The starting design is a nanobody (VHH) of 122 residues, and it has no settled way of sitting on its target: the prediction cannot place it with confidence. That target is a glutaredoxin domain-containing protein from Bacillaceae. All structures and outcomes here are computed, so each verdict reflects a predicted interface and not a laboratory measurement.

Target sequence: MNILYMMDGCTRCHKAKKYLEAKGTPFTEINILEEPHTASTLMELIGEVYTPVFVTDKKILKGDEILEYEKEAT

Starting nanobody: EVQLVESGGRLVRTGGSLRLSCAASGFTFGIIAMGWFRQAPGKEREVVAAIFFFNDGTWHADSVKGRFTISRDNAKNTVYLQMNSLKPEDTAVYYCAAWYHDYDTGESKRYWGQGTQVTVSS

A model of the two together, with the target as the first chain:
Amino acid sequence: MNILYMMDGCTRCHKAKKYLEAKGTPFTEINILEEPHTASTLMELIGEVYTPVFVTDKKILKGDEILEYEKEAT
Amino acid sequence: EVQLVESGGRLVRTGGSLRLSCAASGFTFGIIAMGWFRQAPGKEREVVAAIFFFNDGTWHADSVKGRFTISRDNAKNTVYLQMNSLKPEDTAVYYCAAWYHDYDTGESKRYWGQGTQVTVSS
Repeated sequence: MNILYMMDGCTRCHKAKKYLEAKGTPFTEINILEEPHTASTLMELIGEVYTPVFVTDKKILKGDEILEYEKEAT
Repeated sequence: EVQLVESGGRLVRTGGSLRLSCAASGFTFGIIAMGWFRQAPGKEREVVAAIFFFNDGTWHADSVKGRFTISRDNAKNTVYLQMNSLKPEDTAVYYCAAWYHDYDTGESKRYWGQGTQVTVSS
């Protein structure tokens, strides 16, 4: 399962979301302002509260790294 | 219930500075984060900055990074937004928000202040 950690009103988050949608990459959004307890998950994953963060089974990408993500074929 | 009271909004000139305050009162158990949103006329409300209580981690929107700083007084349930190098596009009503979460029940809730007007003139 692919998860995009984001916040409403976050410009970089919106850019990452649009990129992933354009590539046809499936993902679930988690808005850390709507579910603030998930901010502790980000601390565990990357050592800071930061958005956007894109988590796959194999990779954790943050910020502009997401814009170079290539969906794996089947 | 939690009540949020903002203060500090006023008219300032371009390049000026302003500090907003938000005091939380009432039953503040379970508040795990606080932050600032703003809404300019004709625009959607946007998140400006947030501070997460478990580690004092902070987040700032790109549009204000380097100019605005969120902080808090740990002895008081009060957060601050220091606003420097103000621009006319920062003109908005600024809202304080607090996020509640109960880890036993999974309940989440957001509290809002009434807003404070910040106006930045040329």

Residues are numbered sequentially along each chain, not by an antibody scheme. CDR1, CDR2 and CDR3 are the nanobody's variable loops, and the framework is the scaffold that carries them.

## Design 1: Tyr103 to Phe

Changing Tyr103 to Phe in the binder's CDR3 leaves predicted binding essentially unchanged. The replacement removes a hydroxyl group and keeps the aromatic ring. Neither version is placed reliably on the target, so no contact can be assigned to either side chain. The starting design remains the best design so far.

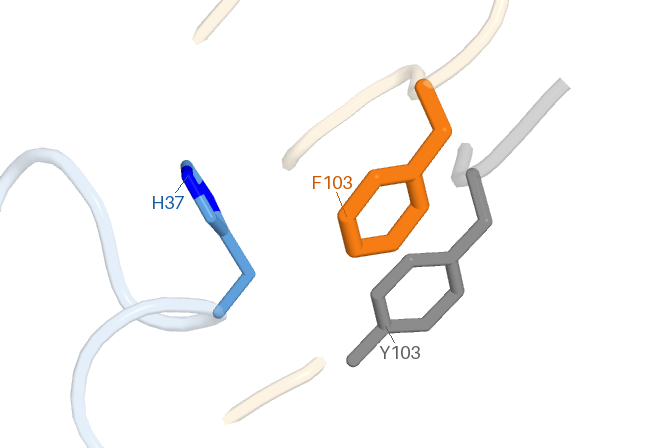
Tyr103 to Phe near target His37, with the old side chain in gray, the new one in orange and the target in blue. Throughout, dashed lines are the polar contacts of just the one model drawn; the text follows the consensus of the predictions, so the two can differ.

## Design 2: Ala50 to Arg

With Ala50 to Arg in CDR2, predicted binding is reduced. A methyl group gives way to a long, positively charged side chain, which needs both room and a polar environment. It may lack one or the other here, but the pose is too uncertain to tell. Ala50 stays.

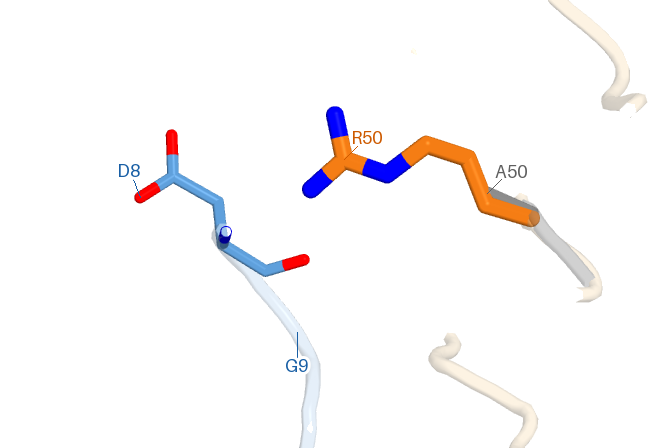
Ala50 to Arg beside target Asp8 and Gly9, with the old binder superimposed on the new pose.

## Design 3: Phe54 to Pro

The predicted effect of Phe54 to Pro, also in CDR2, is neutral. Proline removes the aromatic ring and restricts the loop's backbone, and in the new model it makes no consistent contact with the target. The starting pose is too doubtful to show what the phenylalanine contributes by comparison. The replacement is not kept.

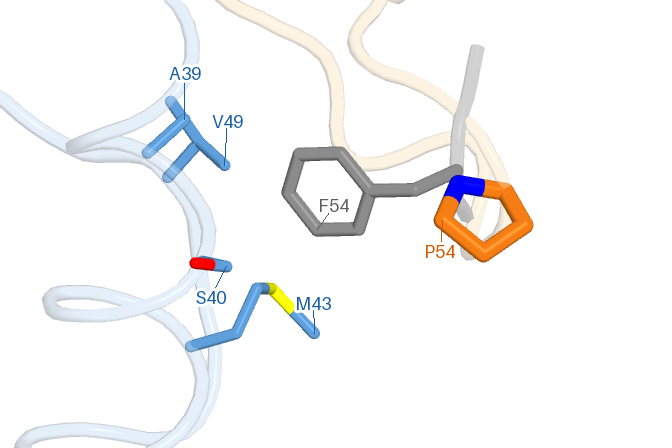
Phe54 to Pro, shown with target Ala39, Ser40, Met43 and Val49.

## Design 4: Tyr103 to Arg and Arg110 to Lys

Two CDR3 replacements, Tyr103 to Arg and Arg110 to Lys, together bring no clear predicted gain or loss. Arg103 finds no lasting partner on the target, while Lys110 forms a salt bridge with target Glu34. A plausible pairing of opposite charges can therefore appear without the design as a whole improving. The pair is set aside.

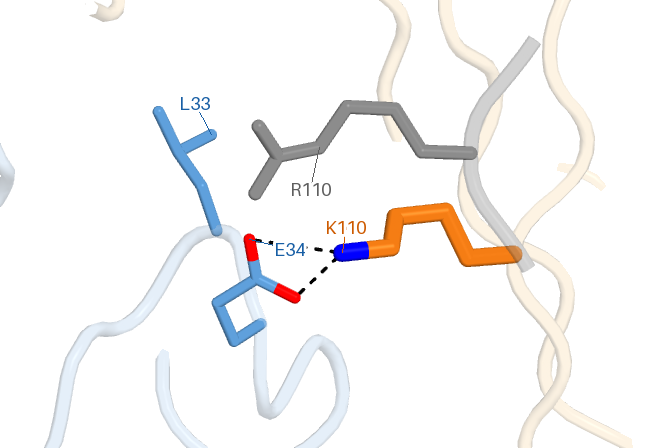
Arg110 to Lys next to target Leu33 and Glu34.

## Design 5: Ala50 to Val and Phe52 to Leu

Combining Ala50 to Val with Phe52 to Leu in CDR2 gives a predicted loss. Both positions stay hydrophobic, but the first grows and the second gives up its ring. There is no dependable pose to explain the result, and this design alone cannot separate the two effects. Neither replacement is carried forward.

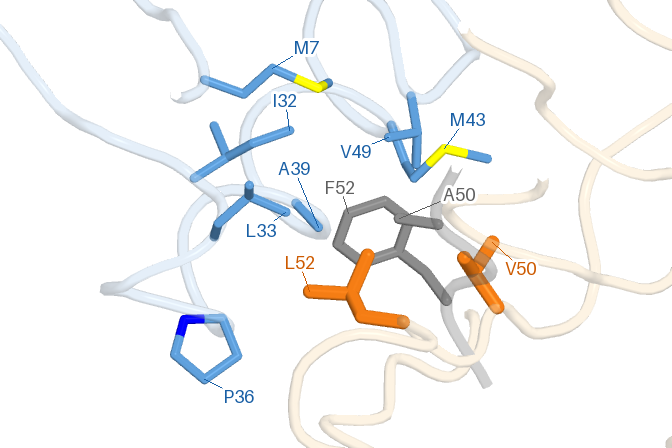
Phe52 to Leu and Ala50 to Val among target residues including Met7, Leu33, Pro36 and Val49.

## Design 6: Ala50 to Leu

Predicted binding holds about level when the only replacement is Ala50 to Leu. The binder's placement remains uncertain, so contacts offer no explanation. Since leucine is tolerated where arginine is not, the earlier penalty may come from arginine's charge or reach more than from added bulk as such. Alanine is retained.

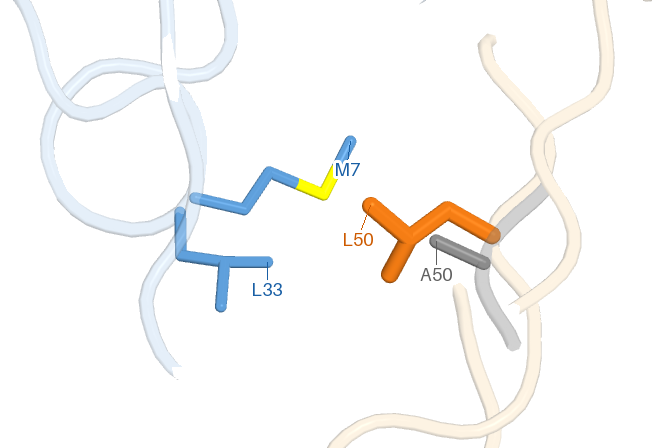
Ala50 to Leu with target Met7 and Leu33.

## Design 7: Tyr103 to Pro

Tyr103 to Pro makes no appreciable difference to predicted binding, and the pose is still unresolved. This CDR3 position has now accepted phenylalanine, proline and, alongside another replacement, arginine. Tolerance of such different side chains suggests that it contributes little in this background. Tyr103 stays.

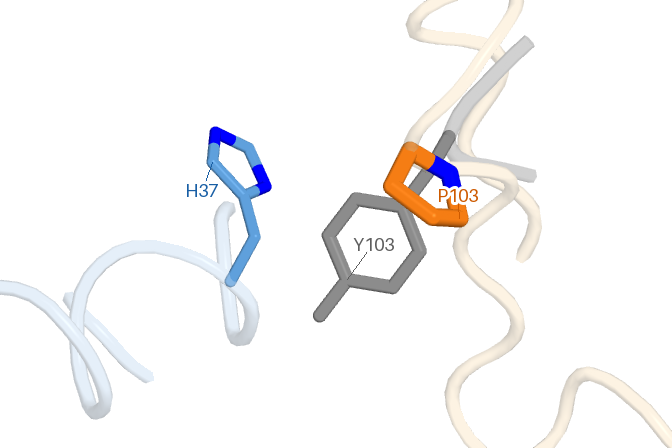
Tyr103 to Pro near target His37.

## Design 8: Phe52 to Thr

For Phe52 to Thr in CDR2, the predicted effect is negative. Threonine is small, polar and branched close to the backbone, so it offers much less hydrophobic surface than phenylalanine. Both designs that remove this ring have lost ground, which hints that it matters, although neither has a pose firm enough to show why. Phe52 is kept.

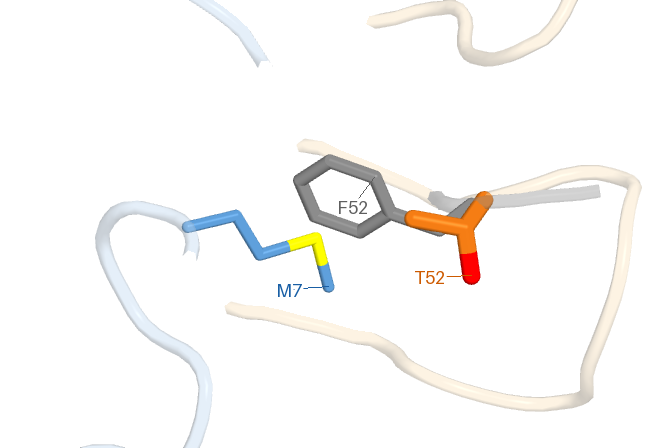
Phe52 to Thr beside target Met7, with the old binder overlaid on the new pose.

## Design 9: Ser108 to Asn

Changing Ser108 to Asn in CDR3 improves predicted binding. The nanobody now takes a well-defined position, in which Asn108 forms a hydrogen bond to the backbone of target Glu34. Asparagine's amide reaches farther than serine's hydroxyl, and that reach may help the loop settle against the target. This becomes the best design so far, and subsequent designs carry Asn108.

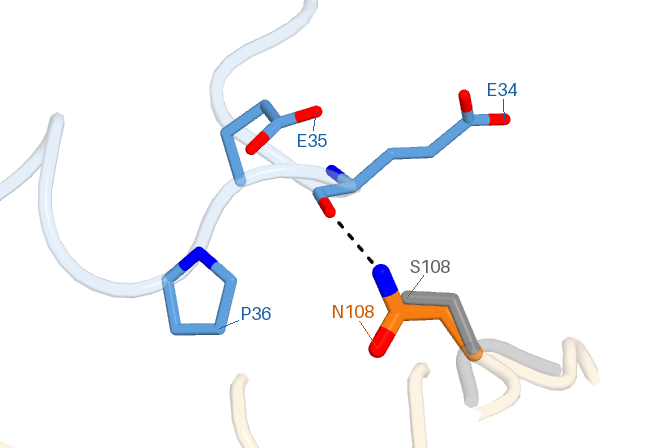
Ser108 to Asn with target Glu34, Glu35 and Pro36, the old binder being superimposed on the new pose.

## Design 10: Trp59 to Asp and Arg110 to Asn

Trp59 to Asp in CDR2, together with Arg110 to Asn in CDR3, produces a large predicted loss. In the best design so far, Trp59 rests against target Met7, Cys10, Arg12 and Tyr50 and hydrogen bonds to Thr51, while binder Arg110 forms a salt bridge with target Asp8. After the replacements, the binder can no longer be placed with confidence.

Aspartate cannot cover the surface that an indole ring does, and asparagine has no charge for a salt bridge. Either change could account for the result, and both are discarded.

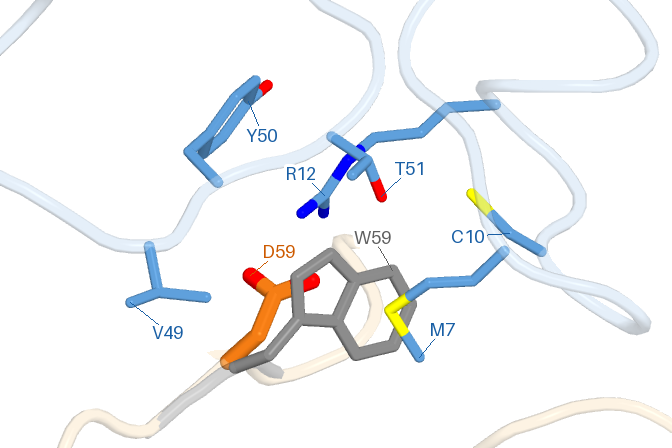
Trp59 to Asp, with the variant overlaid on the earlier design's pose, among target Met7, Cys10, Arg12, Val49, Tyr50 and Thr51.

## Design 11: Ala50 to Val and Thr58 to Met

The CDR2 pair Ala50 to Val and Thr58 to Met leaves predicted binding about the same. Valine sits against target Met7, which alanine only grazes, and position 58 just brushes target Val49 with either side chain. The closer fit brings no evident benefit, and the pair is not adopted. Valine's apparent harmlessness here also points to Phe52 to Leu as the likelier cause of the loss in design 5.

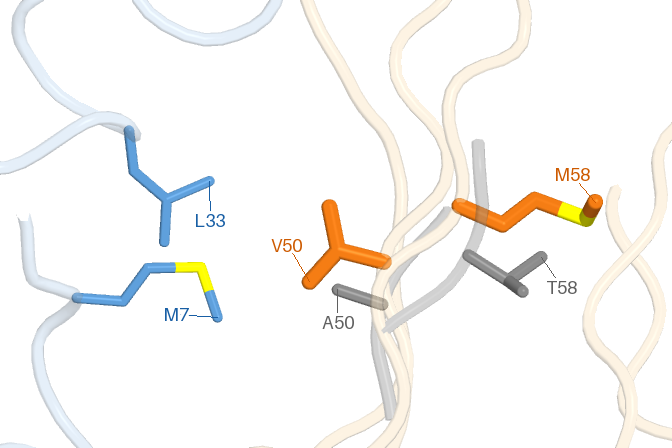
Ala50 to Val and Thr58 to Met, shown with target Met7 and Leu33.

## Design 12: Asn55 to Leu and Arg110 to Lys

Asn55 to Leu in CDR2 and Arg110 to Lys in CDR3 yield a predicted gain. Where Asn55 only skims target Met43 and Val49, Leu55 lies against Ala39 and Ser40 in a target helix. Such small residues plausibly leave a surface that leucine can cover. At binder position 110, the salt bridge switches from target Asp8 to Glu34, and binder Trp99 also comes to rest on Glu34.

Lys110 appeared in the neutral design 4, but with a different partner and background, so the credit cannot be given to leucine alone. Both replacements enter the best design so far.

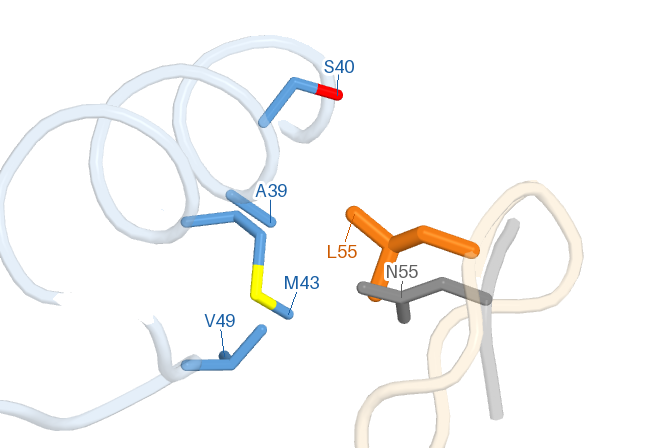
Asn55 to Leu beside target Ala39, Ser40, Met43 and Val49.

## Design 13: Ile32 to Leu

In the binder's CDR1, Ile32 to Leu has a positive predicted effect. Both side chains lean on target Pro36, and the new contact appears elsewhere, between binder Phe54 and target His37. Leucine is the same size as isoleucine but branches one carbon farther from the backbone, a change of shape that may let the neighboring CDR2 fit the helix more closely. Leu32 joins Leu55, Asn108 and Lys110 in the best design so far.

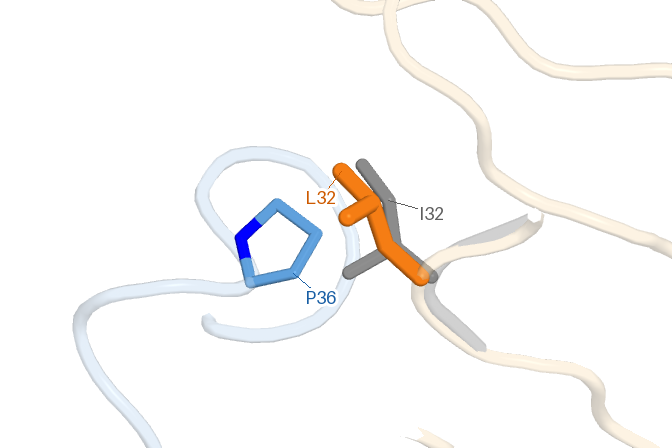
Binder Ile32 to Leu at target Pro36.

## Design 14: Phe52 to Leu

Made on its own, Phe52 to Leu sharply reduces predicted binding. The phenylalanine ring spans a hydrophobic patch formed by target Met7, Ile32, Leu33, Pro36, Ala39 and Val49. Leucine still meets Pro36, Ala39 and Val49 but misses the rest, so hydrophobic character alone seems insufficient without the breadth of the ring.

Binder Asn108 regains its hydrogen bond to the target Glu34 backbone, which has lapsed in the best design so far, but this does not make up the difference. Phe52 stays.

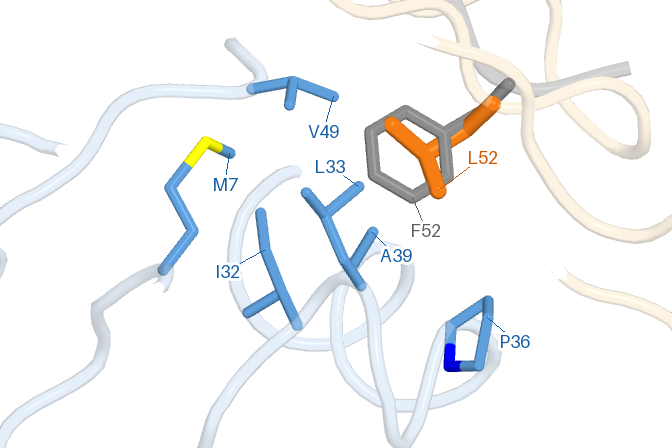
Phe52 to Leu amid target Met7, Ile32, Leu33, Pro36, Ala39 and Val49.

## Design 15: Phe54 to Trp

Phe54 to Trp in CDR2 results in a predicted loss. Tryptophan keeps phenylalanine's contacts with target Pro36 and His37, extends to Ala39 and adds a hydrogen bond to Ser40. These contacts do not explain the outcome, and they show that a side chain can touch more of the target without helping the design. Phenylalanine is retained.

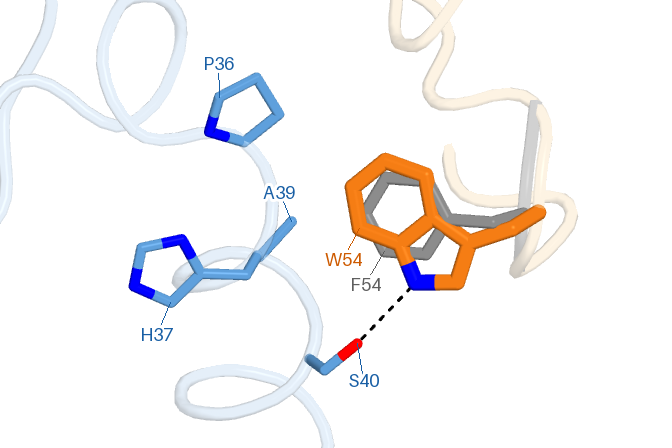
Phe54 to Trp alongside target Pro36, His37, Ala39 and Ser40.

## Design 16: Leu32 to Asp and Phe54 to Leu

When Leu32 to Asp in CDR1 is paired with Phe54 to Leu in CDR2, predicted binding is reduced. Asp32 still touches target Pro36, as binder Ala33 now does, but Leu54 has no stable hold on the target, giving up Pro36 and His37. Farther away, binder Trp59 and Asp62 stop packing against target Arg12, and binder His60 loses its backbone hydrogen bond to that residue.

A charge against a nonpolar proline and a missing aromatic ring are both plausible causes, and their effects cannot be separated. Neither replacement is kept.

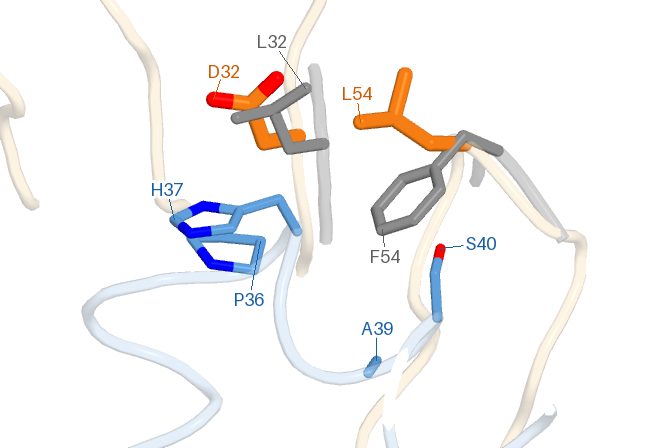
Phe54 to Leu and Leu32 to Asp with target Pro36, His37, Ala39 and Ser40.

## Design 17: Ala50 to Phe and Trp59 to Val

The predicted effect of Ala50 to Phe with Trp59 to Val, both in CDR2, is strongly negative. Phe50 presses on target Leu33, whereas alanine only lightly meets Leu33 and Met7. Val59 contacts target Met7 and Val49 but lacks tryptophan's packing with Cys10, Arg12 and Tyr50 and its hydrogen bond to Thr51. Binder Val47 also parts from target Cys10, and binder Phe52 from target Met7.

Both designs that remove Trp59 suffer large predicted losses, which suggests that it is an anchor. Neither isolates it, however, and Phe50 may itself crowd its neighbors. The pair is dropped.

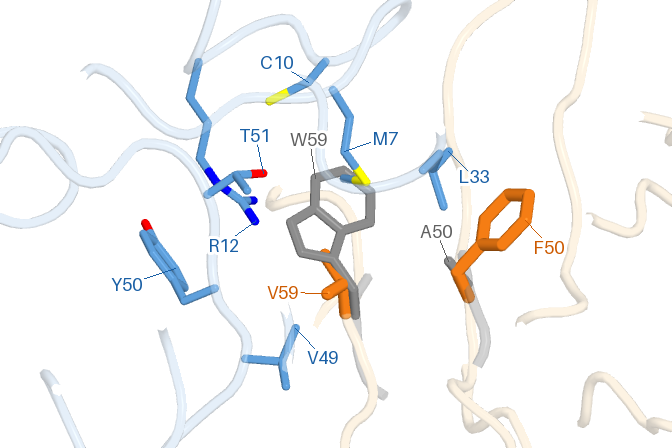
Trp59 to Val and Ala50 to Phe among target Met7, Cys10, Arg12, Leu33, Val49, Tyr50 and Thr51.

## Design 18: Tyr100 to Glu

Changing Tyr100 to Glu in CDR3 reduces predicted binding. Neither side chain engages the target consistently, and binder Asn108 even recovers its hydrogen bond to the target Glu34 backbone, so the contacts leave the loss unexplained. Tyrosine might support the loop's shape, or an added negative charge might be unwelcome in a loop that faces an acidic residue. Tyr100 stays.

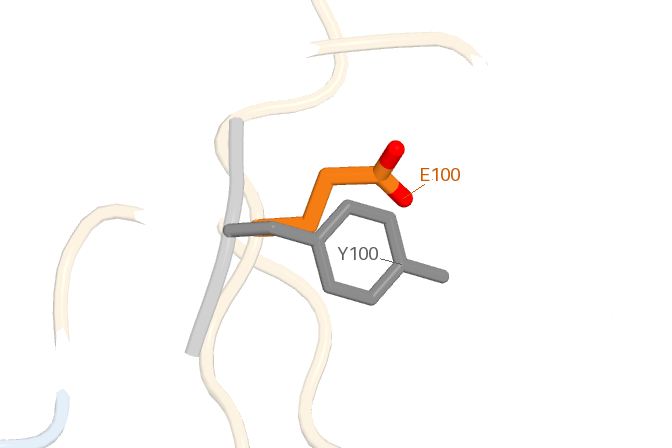
Tyr100 to Glu, with no target residue near enough to be drawn.

## Design 19: Leu32 to Phe

Leu32 to Phe in CDR1 brings a large predicted loss. The ring reaches target Leu33 as well as Pro36, and the hydrogen bond from binder Asn108 to the target Glu34 backbone returns. However, binder Phe52 loses contact with target Met7 and Pro36, and binder Phe54 also leaves Pro36. The larger side chain appears to gain its own contact by displacing more valuable neighbors. Leucine is retained.

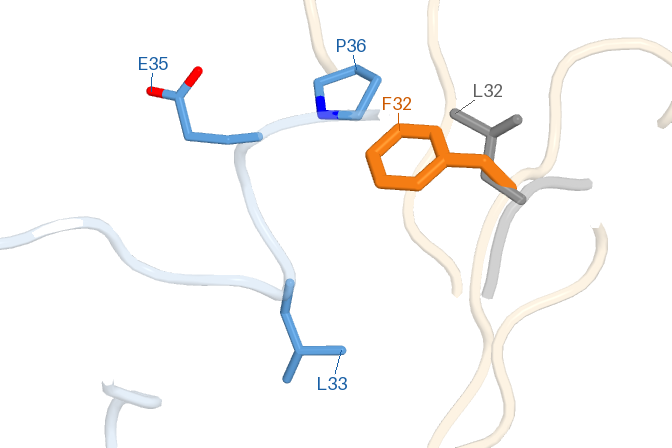
Leu32 to Phe beside target Leu33, Glu35 and Pro36.

## The best design overall

Design 13 ranks highest. It carries Ile32 to Leu, Asn55 to Leu, Ser108 to Asn and Arg110 to Lys. Its predicted binding is greatly improved over the starting design, and its interface is modelled with confidence.

Final nanobody: EVQLVESGGRLVRTGGSLRLSCAASGFTFGILAMGWFRQAPGKEREVVAAIFFFLDGTWHADSVKGRFTISRDNAKNTVYLQMNSLKPEDTAVYYCAAWYHDYDTGENKKYWGQGTQVTVSS

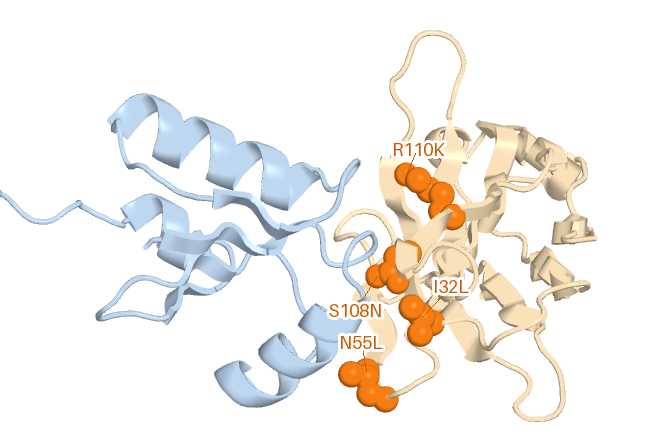
The whole final complex, with the target in pale blue, the binder in pale orange and the side chains that differ from the start as orange spheres.

## What this target wants from a binder

The predictions favor an interface built around two aromatic residues of CDR2. Phenylalanine at position 52 covers the hydrophobic patch between target Met7, Leu33, Pro36 and Val49. Tryptophan at position 59 lies against target Met7, Cys10, Arg12 and Tyr50 and hydrogen bonds to Thr51. The framework extends this surface: binder Val47 meets target Met7, Gly9 and Cys10 and shares a backbone hydrogen bond with Gly9, while binder His60 and Asp62 hold target Arg12 through a backbone hydrogen bond and a salt bridge, respectively.

Along the target helix from Pro36 to Ser40, the preference is for hydrophobic side chains of a particular size and shape: leucine at binder position 32, phenylalanine at 54 and leucine at 55. In CDR3, Trp99 rests on target Leu33 and Glu34, and Lys110 supplies a positive charge for Glu34, although its benefit is seen only together with Leu55. Asparagine is favored over serine at 108, even though its hydrogen bond is absent from the final model.

The predictions argue against shrinking Phe52 or, on the evidence of paired replacements, Trp59. They also disfavor enlarging Leu32 or Phe54, placing arginine at 50 and placing glutamate at 100. An added contact is best judged by what happens around it, since the favored design is one in which the aromatic residues of CDR2 keep their predicted hold on the target.